Client: Which surface of FlgA, the Enterobacter flagellar P-ring formation chaperone, is this nanobody to cover?

Target: MTQVDDVVGMTVKRRIRDRQPITKHQLDMPLLVERGQRVMMVAVQNGVEARTVGEAMKKGRKGETIKVKNQSSGKVVTAVVTERGVVQTVNDSTL

Starting nanobody: QVQLVESGGGLVQPGGSLRLSCAASRSISDIEWMGWYRQAPGKERESVASHLSGGSPDYADSVKGRFTISRDNAKNTVYLQMNSLKPEDTAVYYCTTWEKSPLTRSWGQGTQVTVSS

This is the structural model for those sequences.
């Protein structure tokens, strides 16, 4: 029961989100964005990179996925913290 | 492509100060994001400071309270004021920006900072 349920639960999360949850090792990664911080949002679509300004809706460490509000459109998207003050939108999100 | 030229590095004793400059080949008033990175021998390049126009500067924990990023748009120059320097700050320091279309990252050649007795 516990074996199968644990494996299924983990598999479903990974298929749904296509990324790992935060691990204890990732908690040692540097904090690179803070809540409310203006960040550069980078998107890559069809080999083209685009950027815009967003607001981080929570703090984030390198590799962490956070919500970011696009300041031009007001749209909230999901992005990965890649550098200090920079996030990259995930494959399922566009700017 | 914008060209970035760092200067102001050198040899300094622990506790000393240096001011790094990054001169841009064109106006930085249109450049929204600027950053400083450093790389020590045998280590990965790491972010030291960044500033997105309209926001507050952001710093690595290891340099908070000691380093200050600033810019002077009239001189097309970005600065990194480094105070209370430690041997651990020894590295090549790079300034960097994002350019317009196509979105391209530009890097300077780097300037060496050595903190040693």
């Amino acid at each position: 029961m516990t074996q199968v349920d644990d494996v299924v639960g983990m598999t479903v999360k990974r298929r749904i989100r296509d990324r790992q949850p935060i691990t204890k090792h990732q908690l040692d990664m540097p904090l690179l964005v803070e809540r409310g911080q203006r960040v550069m949002m980078v998107a890559v679509q069809n080999g083209v990179e685009a950027r815009t300004v967003g607001e981080a809706m929570k703090k984030g460490r390198k590799g962490e996925t956070i919500k970011v509000k696009n300041q031009s459109s007001g749209k909230v998207v999901t992005a990965v913290v890649t550098e200090r003050g920079v996030v990259q939108t995930v494959n399922d999100s566009t700017l | 492509q914008v060209q970035l030229v760092e200067s102001g590095g050198g040899l300094v004793q622990p506790g000393g100060s240096l001011r790094l400059s990054c001169a841009a080949s064109r106006s930085i008033s249109d450049i929204e994001w600027m950053g400083w990175y450093r790389q020590a021998p045998g280590k990965e390049r790491e972010s030291v400071a960044s500033h997105l126009s309209g926001g507050s500067p952001d710093y690595a924990d290891s340099v908070k309270g000691r380093f200050t990023i600033s810019r002077d748009n009239a001189k097309n120059t970005v600065y990194l004021q480094m105070n209370s320097l430690k041997p651990e700050d020894t590295a090549v320091y790079y300034c960097t920006t994002w350019e317009k279309s196509p979105l391209t990252r530009s890097w300077g050649q780097g300037t060496q900072v050595t903190v040693s007795s």

Consultant: A patch of strands and an adjoining loop. All structures and binding outcomes here are computed, not measured. Numbering runs sequentially along each chain, not by antibody convention, and residues are the binder's unless marked as the target's.

Client: The start has no reliable pose, hence no contacts to read. What of E32N in CDR1 with L52Y in CDR2?

Consultant: This candidate ranks worse. It also lacks a reliable pose, so contacts cannot say why. The start remains the incumbent, the design each candidate is built on and compared with.

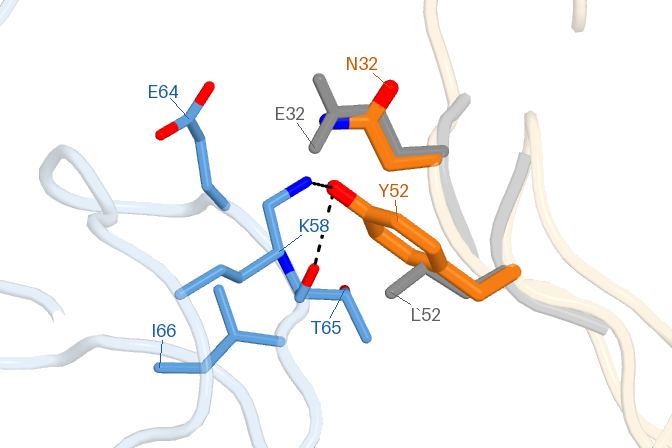
E32N and L52Y, with the old binder overlaid on the new pose: old side chains gray, new ones orange, and target K58, E64, T65 and I66 blue. Here and below, any dashes link polar atoms that lie close in one sampled model; a bond that most other predictions lack is treated as absent in the text.

Client: And S53D in CDR2 with L103K in CDR3?

Consultant: Predicted binding is improved, making this the incumbent. A credible pose emerges, with K103 against target R51 and D53 lacking a steady partner. Either replacement could be responsible.

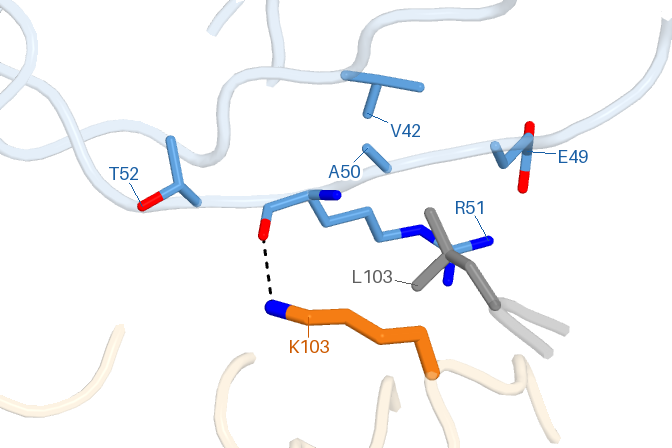
L103K near target E49 and R51.

Client: What about K103R with S50R? S50 rests on target R84 and hydrogen-bonds to its backbone.

Consultant: The pair ranks far worse, and the pose becomes uncertain. Bulky cations may fit poorly beside the target's arginines.

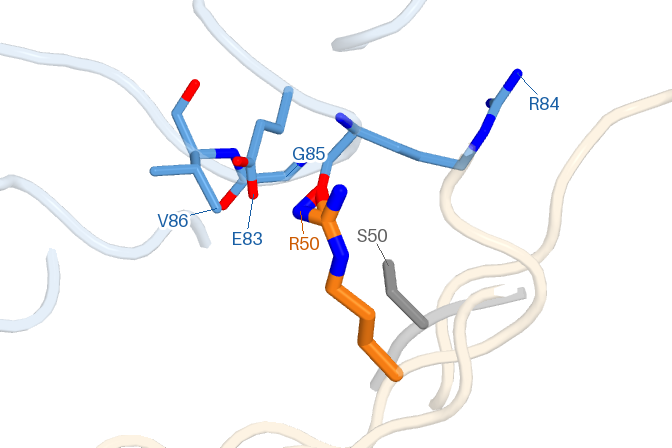
S50R near target E83 and R84.

Client: In CDR2, G54 grazes target R38, while D58 meets target Q37 and salt-bridges target R84. How do G54D and D58E fare?

Consultant: They underperform badly in silico, with no dependable pose. Losing glycine's flexibility or lengthening the acid could be the cause.

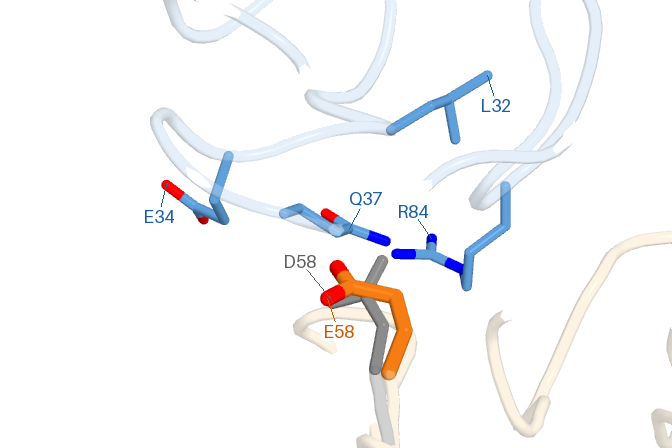
D58E overlaid on the earlier pose, near target Q37 and R84.

Client: And S50D alone, at the serine bonded to target R84's backbone?

Consultant: Predicted binding is greatly reduced, and placement is unclear. Aspartate probably cannot replace the hydroxyl as a hydrogen-bond donor.

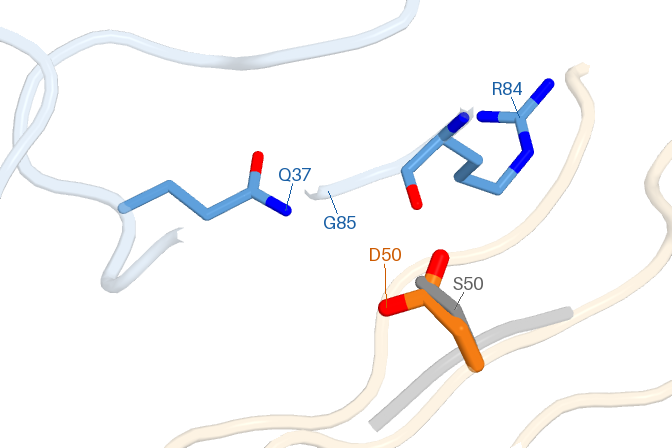
S50D overlaid on the earlier pose, near target R84 and G85.

Client: E32 lies against target M40. What does E32Q do?

Consultant: Predicted binding is essentially unchanged, so E32 stays. Q32 brushes target M40 and V53, and P102's backbone gains a hydrogen bond to target R51. The charge seems dispensable in this incumbent.

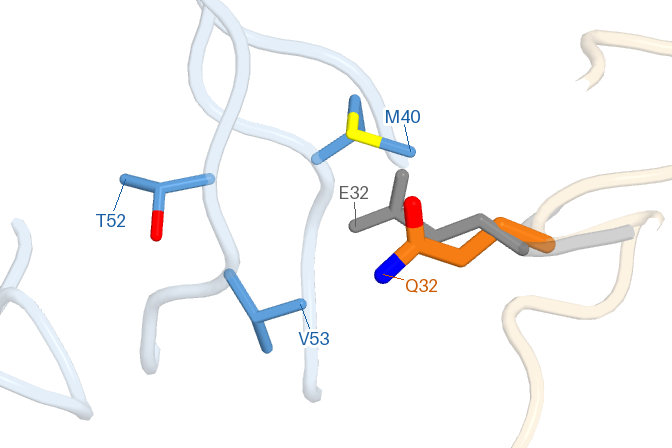
E32Q near target M40 and V53.

Client: What of G54W with Y59R? G54 skims target R38, and Y59's backbone bonds to target R84.

Consultant: That candidate is inferior by the score and has no trustworthy pose. Bulk at 54 or positive charge near target R84 might be responsible.

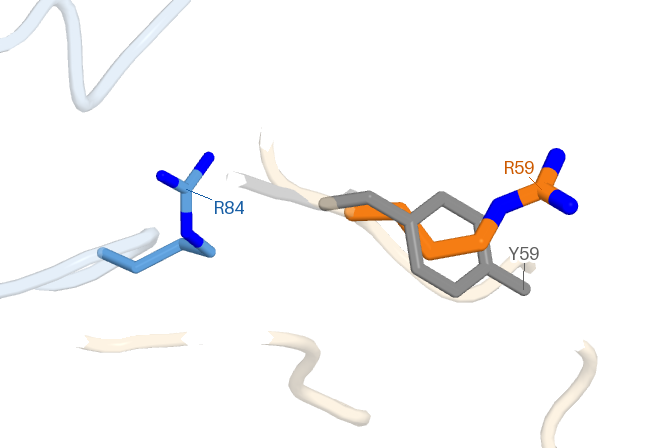
Y59R near target R84.

Client: And D58Q with T104V? D58 contacts target Q37 and pairs with target R84; T104, in CDR3, just reaches target R51.

Consultant: This ranks far better and becomes the incumbent. Q58 still lies against both target residues, without the salt bridge; V104 has no stable contact, and L52 leaves target V53. These contacts don't explain the gain, and neither replacement can be credited alone.

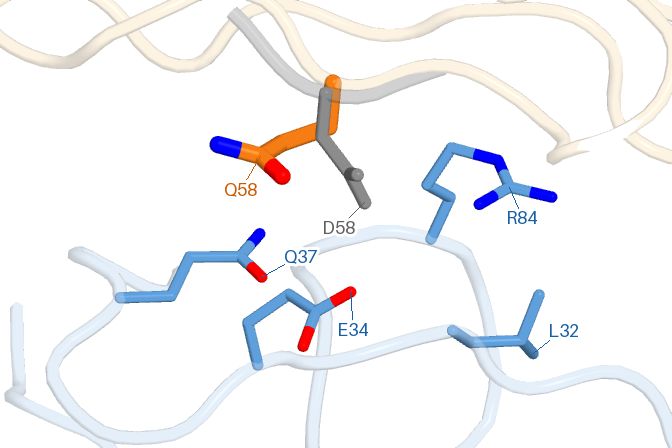
D58Q near target Q37 and R84.

Client: G55 in CDR2 only brushes target R38. What about G55S?

Consultant: It is predicted to bind far worse, without a settled pose. The loop may need a backbone shape that glycine adopts most easily.

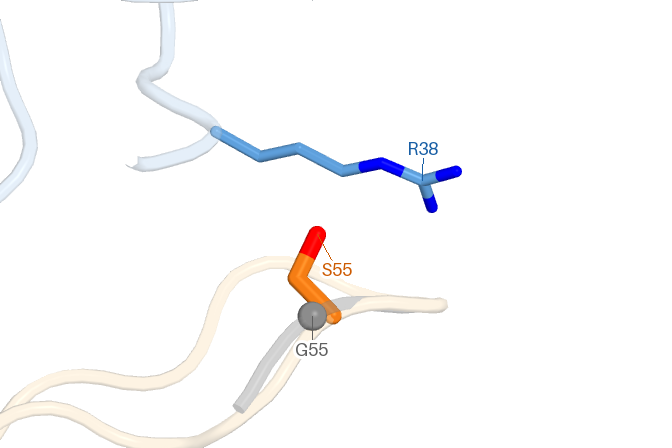
G55S near target R38.

Client: L52 covers target R38, V39 and M40, and K103 leans on target R51. How about L52T with K103A?

Consultant: Predicted binding is sharply reduced. Hydrogen bonds join T52 to target R38's backbone, A103's backbone to target R51, and Q58 to target R84, but the incumbent's salt bridge from E32 to target R51 disappears. New polar contacts apparently cannot make up for that and the shorter side chains.

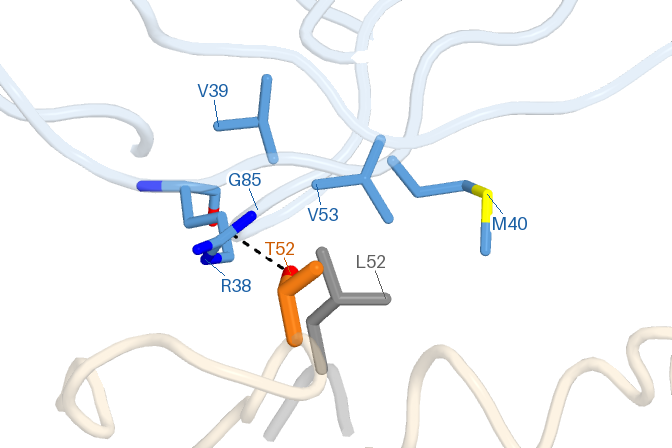
L52T near target R38, V39 and V53.

Client: And D53L with G54E? D53's backbone now bonds to target R38, which G54 grazes.

Consultant: They rank far worse, with no convincing pose. An exposed leucine or the loss of glycine may disturb CDR2.

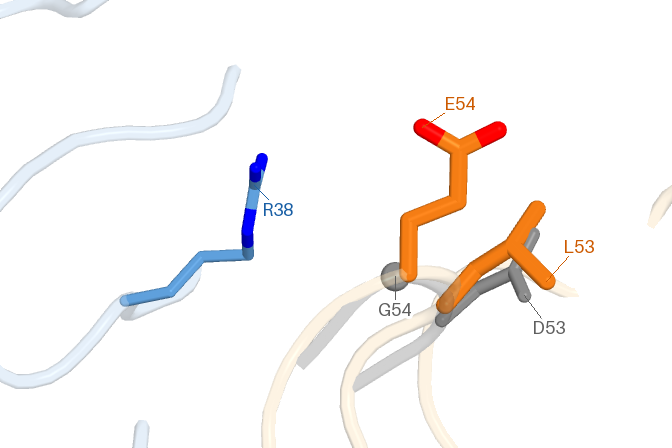
D53L and G54E near target R38.

Client: W33 in CDR1 sits on target M40 and V86 and bonds to target R84's backbone; G55 skims target R38. What of W33K with G55Q?

Consultant: The candidate is far inferior by the score and cannot be placed reliably. Lysine plausibly covers that nonpolar patch poorly, though losing G55 could suffice.

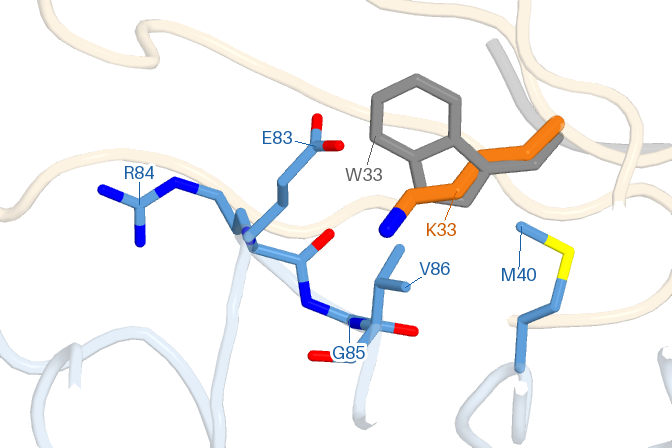
W33K overlaid on the earlier pose, near target M40, R84 and V86.

Client: What about E32D, where glutamate touches target M40 and salt-bridges target R51?

Consultant: It underperforms heavily in silico. D32 holds no steady contact, suggesting that the same charge on a shorter side chain cannot reach.

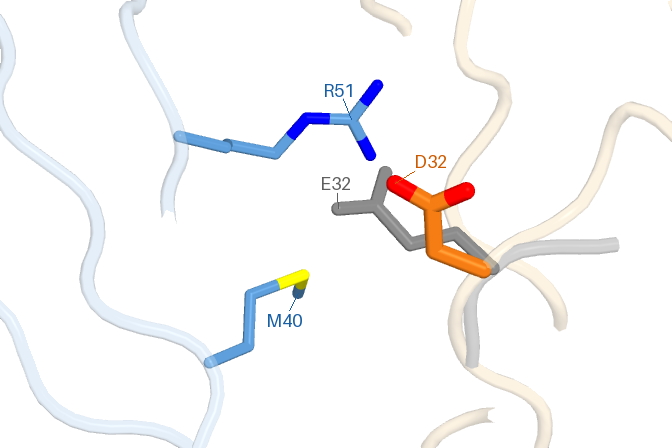
E32D near target M40 and R51.

Client: And S50Y with D53E? S50 bonds to target R84's backbone, and D53's backbone to target R38.

Consultant: Together they rank far worse. E53 keeps its bond, and Y50 bonds to target Q37 and target R38's backbone. However, W33, S47 and Q58 all lose contacts with target R84, so the ring may crowd that area.

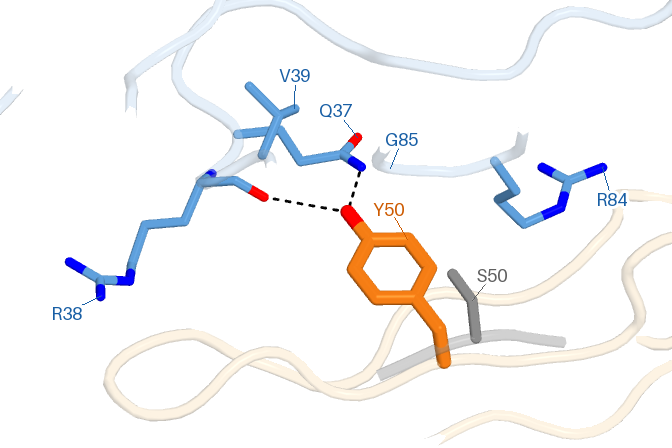
S50Y near target Q37, R38 and R84.

Client: What if that serine changes through S50D, alongside E99D in CDR3, where the backbone bonds to target R51?

Consultant: Predicted binding is much reduced. D99 keeps the bond. D50 touches target R84, but it and W33 no longer bond to that backbone, and Q58 loses contact there. Given its earlier result alone, S50D is the likelier cause.

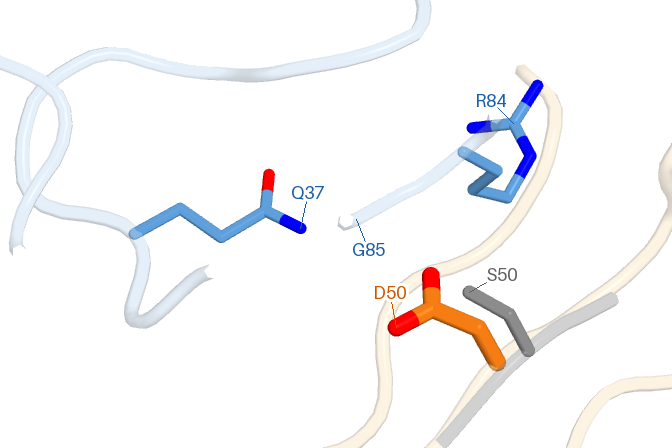
S50D near target Q37, R84 and G85.

Client: How about G54E with K103N, at residues grazing target R38 and resting on target R51, respectively?

Consultant: This is predicted to bind far worse. E54 still grazes, and N103 bonds to target R51 and target E49's backbone. Yet E32's salt bridge and the hydrogen bonds from W33 and D53 vanish, perhaps reflecting a shifted interface.

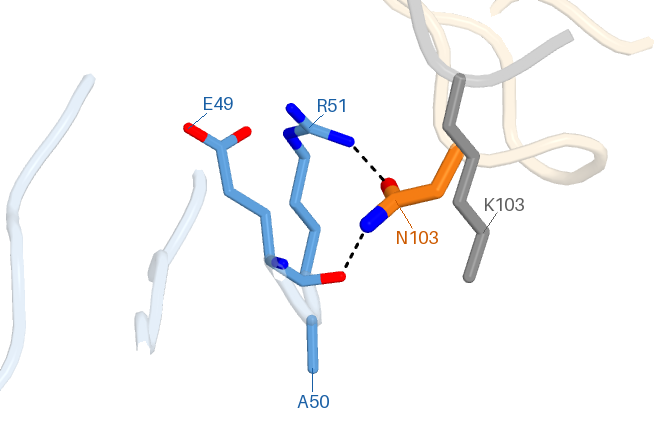
K103N near target E49 and R51.

Client: And E32Q with L52R? E32 pairs with target R51, and L52 spans target R38 to M40.

Consultant: The pair ranks far worse, leaving the pose in doubt. Arginine may suit leucine's site poorly, but E32Q's earlier neutral result predates the salt bridge, so both could matter.

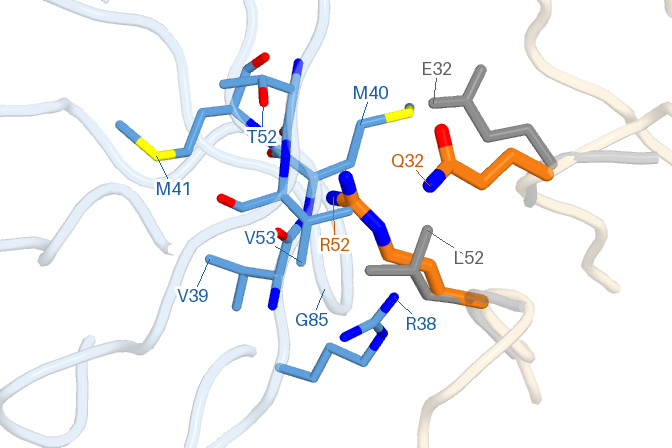
E32Q and L52R overlaid on the earlier pose, near target R38, V39 and M40.

Client: K100 in CDR3 has only glancing contact with target R51. What does K100S do?

Consultant: It is far inferior by the score, with no clear pose. So faint a contact doesn't explain that.

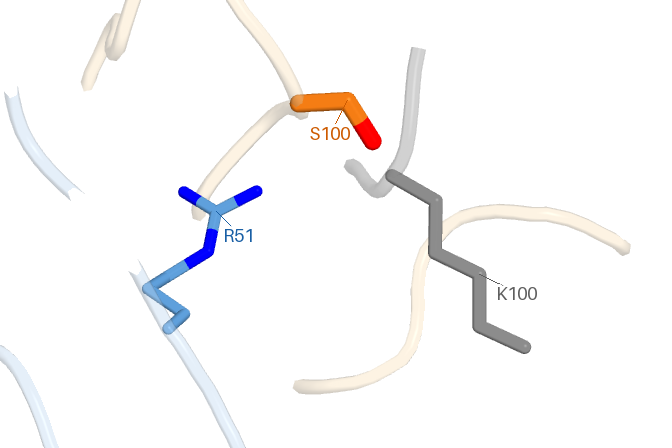
K100S overlaid on the earlier pose, near target R51.

Client: What about E99W, where the backbone bonds to target R51?

Consultant: It outperforms the incumbent in silico and is kept. W99 retains that bond, while K64 loses a salt bridge to target E34. The contacts leave the gain unexplained.

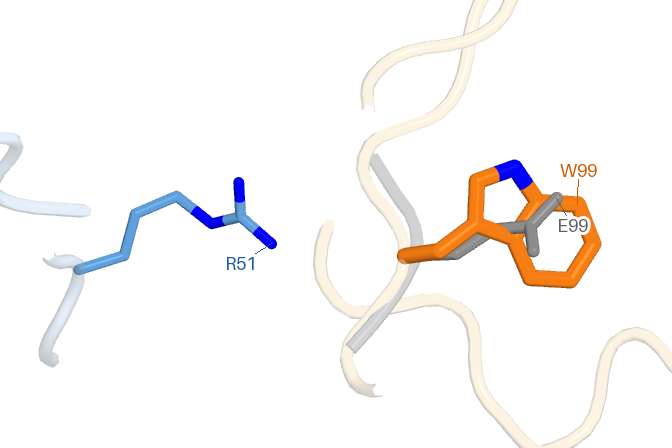
E99W near target R51.

Client: Which design is best overall?

Consultant: The one carrying S53D, D58Q, E99W, L103K and T104V. It ranks far better than the start, with moderate confidence in its predicted interface.

Its sequence: QVQLVESGGGLVQPGGSLRLSCAASRSISDIEWMGWYRQAPGKERESVASHLDGGSPQYADSVKGRFTISRDNAKNTVYLQMNSLKPEDTAVYYCTTWWKSPKVRSWGQGTQVTVSS

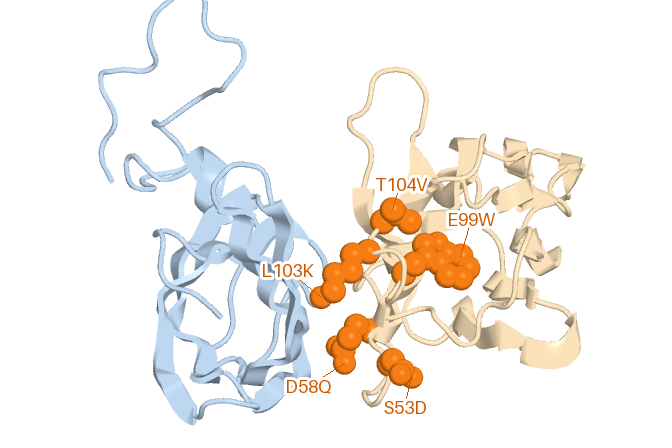
The final complex, target pale blue and binder pale orange, with side chains that differ from the start as orange spheres.

Client: So what does this target want from a binder?

Consultant: The predictions favor nonpolar cover for target M40 from W33, L52 and W98, with both tryptophans also on target V86. Around target R84 they favor a small hydroxyl at 50, supported by hydrogen bonds from W33, framework S47 and Y59's backbone. Target R51 suits the reach of glutamate at 32 and, apparently, lysine at 103. Framework Y37 and CDR3's R105 engage target E83, and W98 bonds to target E49, though these binder positions are untested.

They also favor tryptophan at 99, Q58 together with V104, and D53 together with K103. They argue against replacing K100 or G55, and probably G54, which only changes alongside other residues. They disfavor bulk or charge at 50, and new hydrogen bonds that come at the cost of the existing contacts around target R51 and R84.